Engineer: The target is a response regulatory domain-containing protein from Chitinophaga: MNRKILLIEDKPGLSETLKSLLELHRYDVITAVNGDEGARLARSHRPDLIISDIYMPVLNGYDMLELFKKDEQLKHIPVIMLSAKTEIDEINLAMKKGAAGYVTKPFLFKNLHAVIRKALKSVPSH

The starting binder is a nanobody: QVQLVESGGGLVQPGGSLRLSCAASGFNFRRYEMNWYRQVPGQGLEWVTSIDYEGDADYADSVKGRFTVSRDNPKSTVSLQMNSLKPEDTGVYYCMAINFITMEPLHWGQGTQVTVSS

Co-folded model of the target and the binder:
């Protein structure tokens, strides 16, 4: 069974390209366009990993991460944050809020994939 | 227009070696992350290796230590040296180019057949 990833990204071009690449790497991918939709899908689909943009309309990634870490069903799912922000304060904030990883845009897919593989090592197989 | 053309495939005995090449044109090659995928009979597409524009490479566990990817930016080529070949390496090998800065569609070659058989 393939590992399941929830991708929360409001830019359609990036979302579609990244979904296609992750599927080529044998992940099952579910997409959401904001944090509220992401939270709903995480509860219903129980992904093994969440990849989320930080700066989104409606519910941003930091707010979403805080909600997930308070939820007994979702708090164990690793969350990788994507951001255009490279400042150490932004990275430290994400990690303080419980992110499993932080990847800056623009990114190389191989680097994101390495972060994904590391985060999934601690997740039981289905 | 964008083109990726793979070459160097063929029939080889187990334990043998092949060198694949992918010639690129129609885009700024040096700004692209280059990849090799293979279509293995009965298994679909499988990632083999990636190499970024600085030459740093990553490999699938099944080929690590046996395969080496390299790129030649002046010649706009990426190469895959395949050593210690096994029957399970048989497949159609595709070159693929990615650039997330431009958000362009993925660019694929047409593939080259590698057959490892005695």
């Amino acid at each position: 069974m393939n590992r399941k990833i929830l991708l929360i990204e409001d830019k359609p071009g990036l979302s579609e390209t990244l979904k296609s690449l992750l599927e080529l790497h044998r992940y099952d991918v579910i997409t959401a366009v904001n944090g509220d939709e992401g939270a709903r899908l995480a509860r219903s689909h129980r992904p093994d990993l969440i990849i989320s943009d930080i700066y989104m309309p409606v519910l941003n990634g930091y707010d979403m991460l805080e909600l997930f870490k308070k939820d007994e069903q979702l708090k164990h799912i690793p969350v990788i944050m994507l951001s255009a922000k490279t400042e150490i304060d932004e990275i430290n904030l994400a990690m303080k809020k419980g992110a499993a990883g932080y990847v800056t845009k623009p990114f190389l897919f191989k680097n994101l994939h390495a972060v994904i593989r590391k985060a999934l090592k601690s997740v039981p197989s289905h | 227009q964008v083109q990726l053309v793979e070459s160097g495939g063929g029939l080889v005995q187990p334990g043998g070696s092949l060198r694949l090449s992918c010639a690129a044109s129609g885009f700024n090659f040096r700004r692209y992350e280059m990849n090799w995928y293979r279509q293995v009979p009965g298994q679909g597409l499988e990632w083999v290796t990636s190499i970024d524009y600085e030459g740093d490479a990553d490999y699938a566990d099944s080929v690590k230590g046996r395969f080496t990817v390299s790129r030649d930016n002046p010649k706009s080529t990426v190469s895959l040296q395949m050593n210690s070949l096994k029957p399970e390496d048989t497949g159609v090998y595709y070159c693929m180019a990615i650039n997330f800065i431009t958000m362009e569609p993925l660019h694929w070659g047409q593939g080259t057949q590698v057959t490892v058989s005695s």

How does it sit?

Analyst: It has no reliable placement on the target. All structures and outcomes here are computed, with no experimental support. Numbering runs sequentially along each chain, without an antibody scheme.

Engineer: The first round changes the binder's glutamate 33 to leucine in CDR1 and aspartate 58 to asparagine in CDR2. What happens?

Analyst: The pair is predicted to be harmful. Two negative charges go, but without a dependable pose, no contact explains the result.

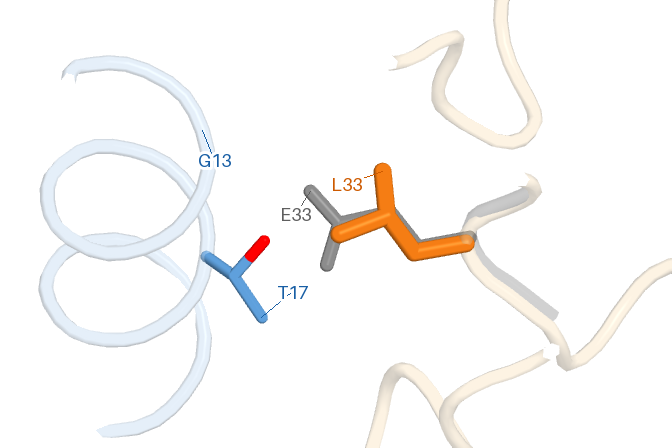
Glutamate 33 to leucine near target Gly13 and Thr17, with the old binder overlaid on the new pose (old side chain gray, new orange, target blue). Here and below, any dashes link polar atoms that lie close in one sampled model; the text goes by what most predictions agree on, which may be fewer bonds.

Engineer: And isoleucine 101 to leucine, in CDR3?

Analyst: That swap is predicted to be harmless but no real gain, so it is not kept. Placement stays uncertain.

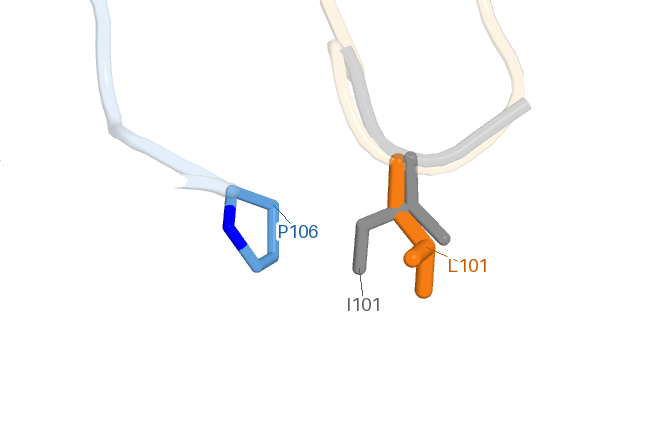
Isoleucine 101 to leucine, with target Pro106.

Engineer: Glutamate 33 to tryptophan, with CDR3's phenylalanine 100 to tyrosine?

Analyst: Together they are predicted to be harmful. Both side chains grow, and the binder still doesn't settle.

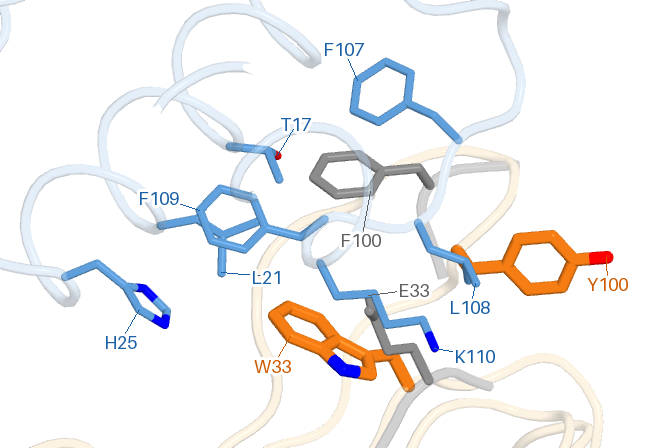
Glutamate 33 to tryptophan and phenylalanine 100 to tyrosine, with target Leu21, Phe107 and Phe109.

Engineer: What about aspartate 52 to asparagine and aspartate 56 to glutamate, in CDR2?

Analyst: This round is predicted to be harmful, with no trustworthy contacts to say why.

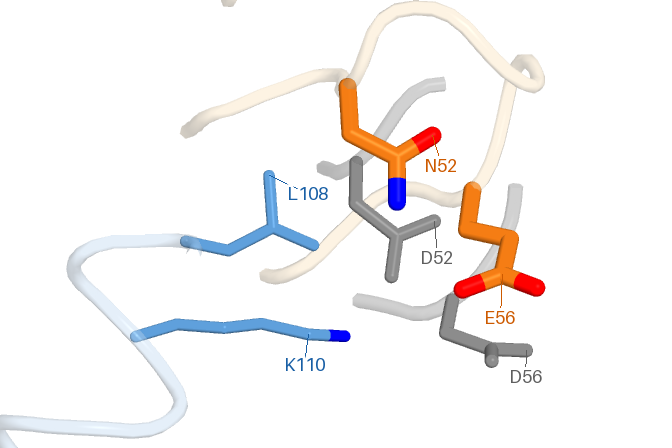
Aspartate 52 to asparagine and aspartate 56 to glutamate, with target Leu108 and Lys110.

Engineer: Serine 50 to phenylalanine in CDR2, plus isoleucine 98 to valine in CDR3?

Analyst: They are predicted to be harmful. The pose remains unresolved, and the starting design is still the current lead.

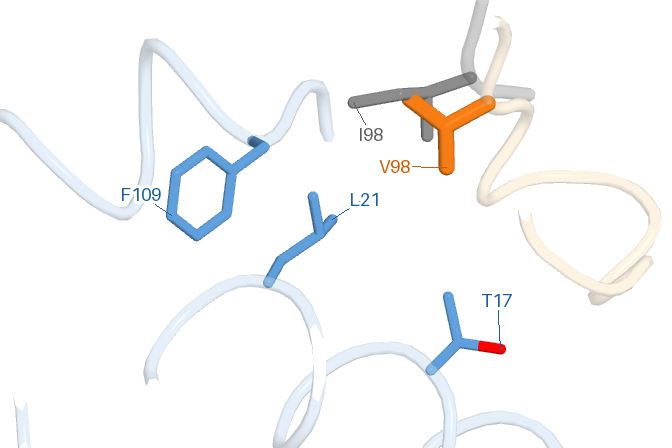
Isoleucine 98 to valine, with target Thr17, Leu21 and Phe109.

Engineer: Aspartate 58 to glutamate, with CDR3's glutamate 104 to proline?

Analyst: This pair is predicted to be very helpful, and both enter the current lead. The binder now has a well-defined pose, where its Glu58 rests against target Lys110 and forms a salt bridge with target Arg117. Pro104 makes no consistent contact. Glutamate's extra reach may matter, or proline may stiffen the loop, but their effects can't be separated.

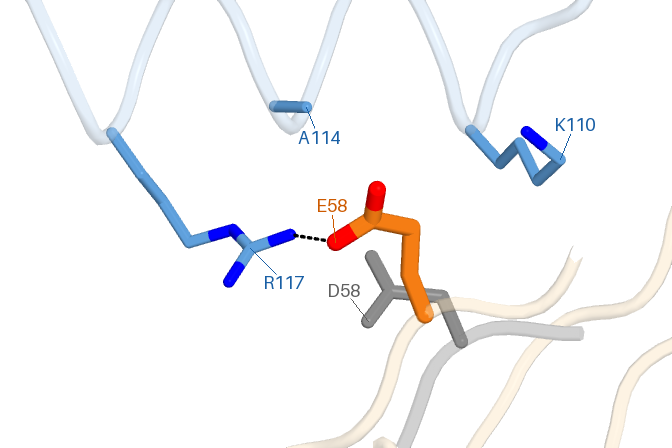
Aspartate 58 to glutamate, with target Lys110, Ala114 and Arg117.

Engineer: How does phenylalanine 100 to tyrosine fare alone?

Analyst: It is predicted to be harmful. Phenylalanine lies against a largely hydrophobic target patch: Leu14, Thr17, Leu18, Leu21, Phe107 and Phe109. Tyrosine touches only Phe107 and Leu108, and binder Glu33 shifts its packing from target Leu108 and Phe109 to Lys110. The hydroxyl probably suits that oily patch poorly.

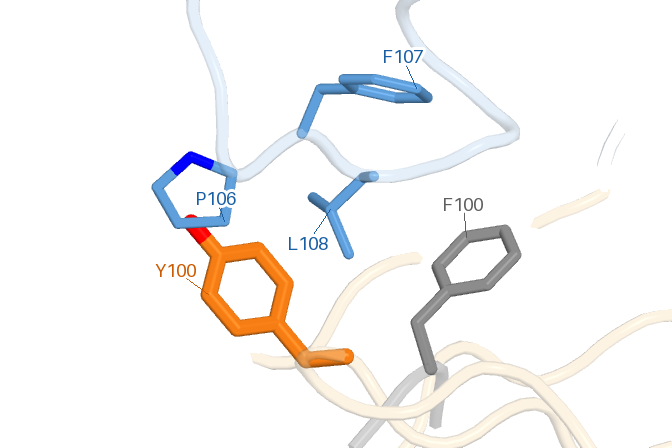
Phenylalanine 100 to tyrosine near target Pro106, Phe107 and Leu108, with the old binder overlaid on the new pose.

Engineer: Arginine 31 to asparagine in CDR1, and tyrosine 53 to histidine in CDR2?

Analyst: The combination is predicted to be harmful. Position 31 has no lasting contact either way, and histidine keeps tyrosine's contact with target Leu108. Binder Phe100 slips off target Leu14 and Thr17, though, so the cost may be indirect.

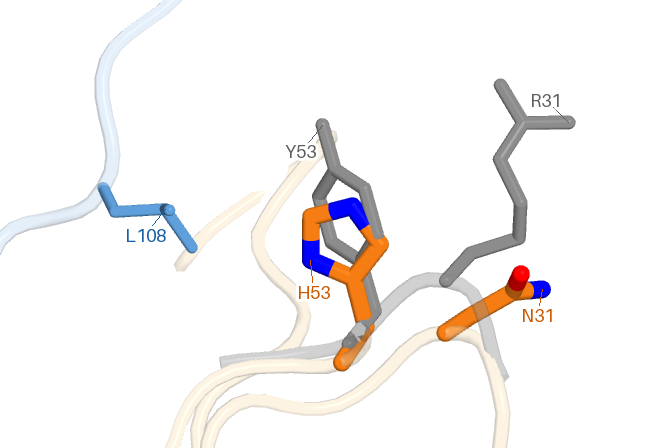
Arginine 31 to asparagine and tyrosine 53 to histidine, with target Leu108.

Engineer: Phenylalanine 100 to leucine, together with isoleucine 101 to leucine?

Analyst: These are predicted to be helpful, and the current lead takes both. Leu100 keeps only target Phe107 and Phe109 from the ring's contacts, while Leu101 reaches target Pro106, where isoleucine had no stable partner. The two leucines may fit the hydrophobic surface better together, but neither earns the credit alone.

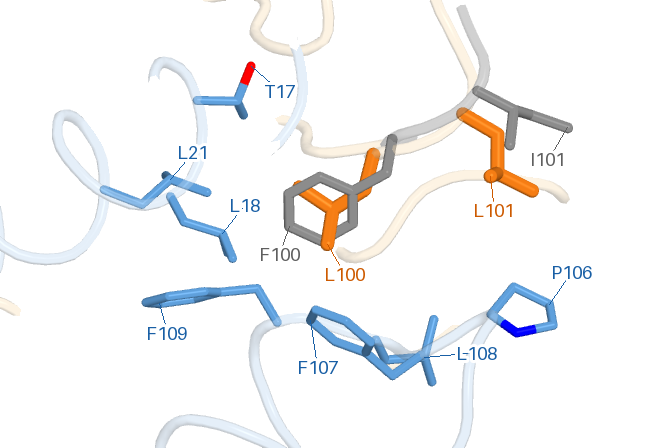
Phenylalanine 100 to leucine and isoleucine 101 to leucine, with target Pro106, Phe107 and Phe109.

Engineer: Glutamate 33 to aspartate, plus isoleucine 51 to arginine in CDR2?

Analyst: That is predicted to be very harmful, and the pose becomes unreliable. Binder Glu33 normally packs against target Leu108 and Phe109 and hydrogen-bonds to the backbone of Phe109 and Lys110, while binder Ile51 just grazes Lys110. Aspartate may fall short of that backbone, and arginine may repel the lysine.

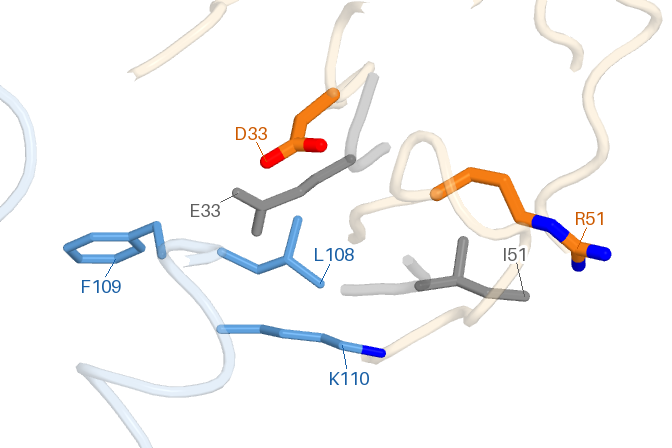
Glutamate 33 to aspartate and isoleucine 51 to arginine, with target Leu108, Phe109 and Lys110.

Engineer: What if serine 50 to aspartate accompanies isoleucine 51 to arginine?

Analyst: This too is predicted to be very harmful. Aspartate touches target Lys110 as serine does, without gaining a salt bridge. Arg51 finds no steady partner, and binder Glu58 loses its contact with that lysine. Arginine is common to both rounds, which makes it a suspect without proving it responsible.

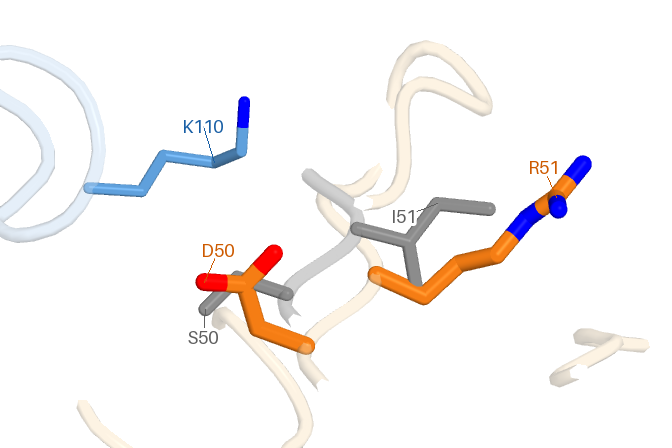
Serine 50 to aspartate and isoleucine 51 to arginine, with target Lys110.

Engineer: Aspartate 52 to glutamate?

Analyst: The swap is predicted to be harmful. Both residues lie against target Leu108 and Lys110, but glutamate loses the salt bridge to Lys110. With charge unchanged, the longer side chain probably fits this spot less well.

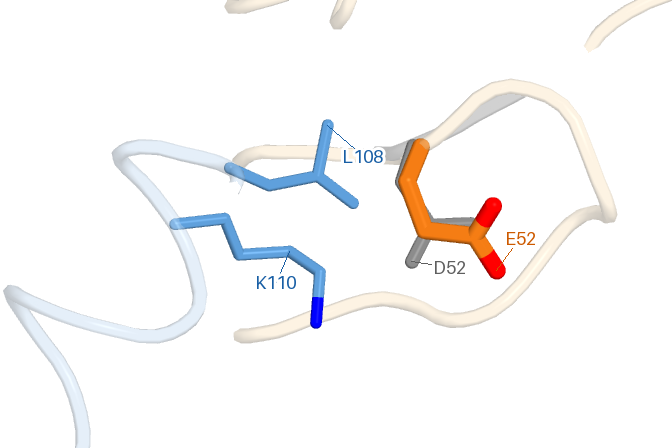
Aspartate 52 to glutamate, with target Leu108 and Lys110.

Engineer: Isoleucine 98 to valine and proline 105 to histidine, both in CDR3?

Analyst: They are predicted to be severely harmful. Ile98 covers target Leu21 and Phe109, whereas the smaller valine only brushes Thr17. Pro105 rests on that threonine, which histidine hardly reaches. Binder Pro104 moves onto target Gly13 and Thr17, and framework Tyr37 loses its packing against target His25, suggesting a wider rearrangement.

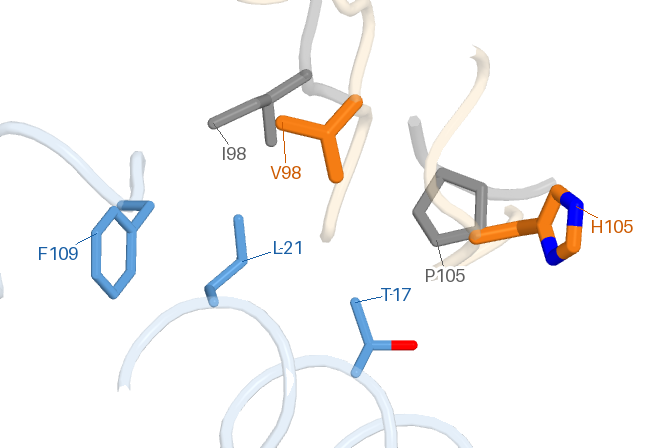
Isoleucine 98 to valine and proline 105 to histidine, with target Thr17, Leu21 and Phe109.

Engineer: Isoleucine 98 to phenylalanine, with leucine 100 to phenylalanine?

Analyst: This round is predicted to be strongly harmful. Phe98 retains target Leu21 and Phe109, but Phe100 leaves Phe109 and picks up target Leu14, Lys105 and Pro106. The binder's Pro105 also lifts off target Thr17. Two rings may crowd the patch.

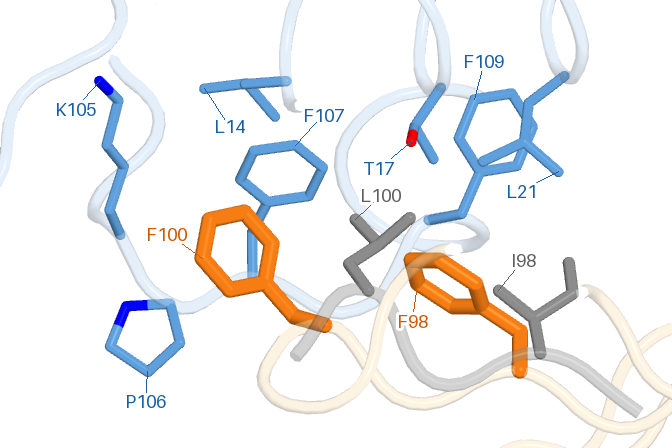
Isoleucine 98 to phenylalanine and leucine 100 to phenylalanine, with target Leu14, Leu21, Phe107 and Phe109.

Engineer: And proline 105 to histidine by itself?

Analyst: Alone, it is predicted to be harmful. Its contact with target Thr17 again fades, while binder Pro104 settles against target Gly13, Leu14 and Thr17. Proline at 105 may hold the loop's shape. The loss is smaller than with valine at 98, suggesting that valine adds its own cost.

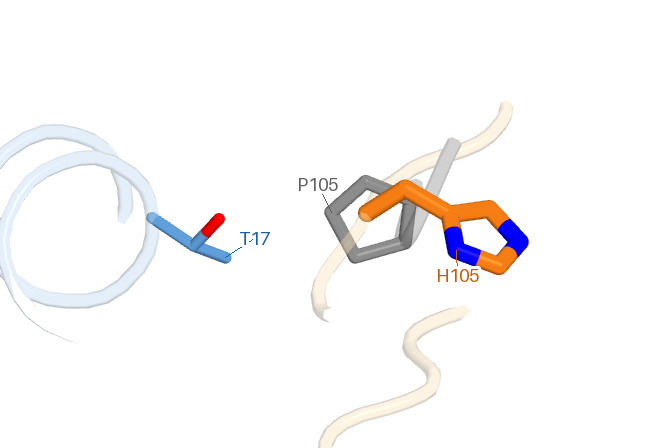
Proline 105 to histidine, with target Thr17.

Engineer: Glutamate 33 to aspartate, with tyrosine 53 to phenylalanine?

Analyst: The pair is predicted to be very harmful. No dependable pose remains to support Glu33's former backbone hydrogen bonds or Tyr53's packing against target Leu108. Both designs with Asp33 lose their placement, which points toward side-chain length, though that swap is never isolated.

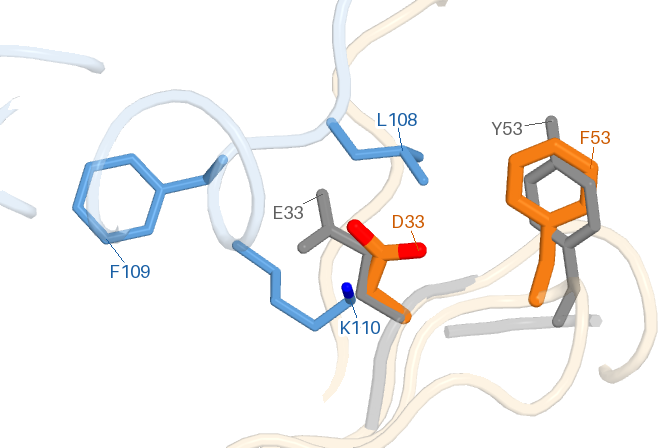
Glutamate 33 to aspartate and tyrosine 53 to phenylalanine near target Leu108, Phe109 and Lys110, with the variant overlaid on the earlier pose.

Engineer: Aspartate 52 to glycine?

Analyst: It is predicted to be helpful and joins the current lead. Glycine gives up the salt bridge and only skims target Leu108 and Lys110, while binder Asp56 now packs against that lysine. Binder Glu58 and Leu101 lose their contacts with target Lys110 and Pro106, respectively. Removing the side chain may make room for Asp56, consistent with the cost of lengthening it.

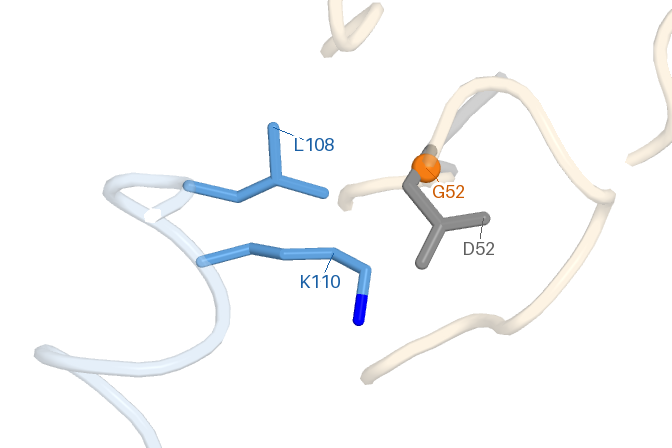
Aspartate 52 to glycine, with target Leu108 and Lys110.

Engineer: Which design is best overall?

Analyst: The one carrying Gly52, Glu58, Leu100, Leu101 and Pro104, whose confidently modelled interface is predicted to be far better than the start: QVQLVESGGGLVQPGGSLRLSCAASGFNFRRYEMNWYRQVPGQGLEWVTSIGYEGDAEYADSVKGRFTVSRDNPKSTVSLQMNSLKPEDTGVYYCMAINLLTMPPLHWGQGTQVTVSS

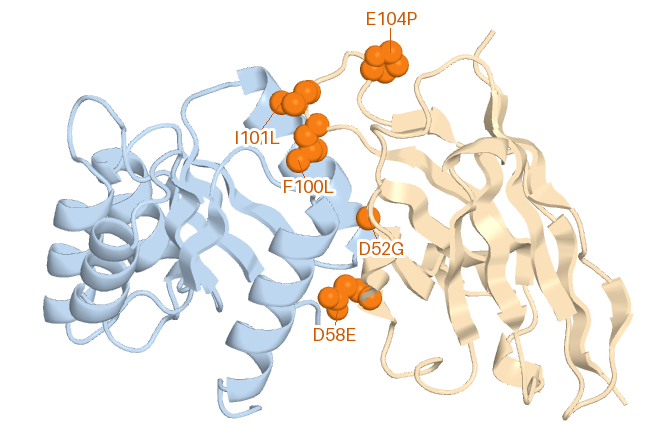
The final complex, with the target pale blue, the binder pale orange and side chains that differ from the start as orange spheres.

Engineer: What does this target want from a binder?

Analyst: The predictions favor medium-sized aliphatic side chains on its hydrophobic patch: binder Ile98 on target Leu21 and Phe109, Leu100 on target Leu18 and Phe107, and Leu106 on target Leu21, with Pro105 against target Thr17.

They also favor well-placed acids. Binder Glu33 reaches the target backbone at Phe109 and Lys110, while Asp56 and Glu58 form salt bridges with target Lys110 and Arg117, respectively. Nearby, glycine suits position 52, and Tyr53 covers target Leu108.

The binder's framework contributes too, though no swap tests it. Tyr37, Leu45, Trp47 and Trp108 pack around target Leu24 and His25, and the backbones of Gly44 and Leu45 hydrogen-bond to target Arg26.

The predictions argue against tyrosine at binder position 100, glutamate at 52 and histidine at 105. From paired swaps only, they also discourage aspartate at 33, arginine at 51, valine at 98, and rings at both 98 and 100.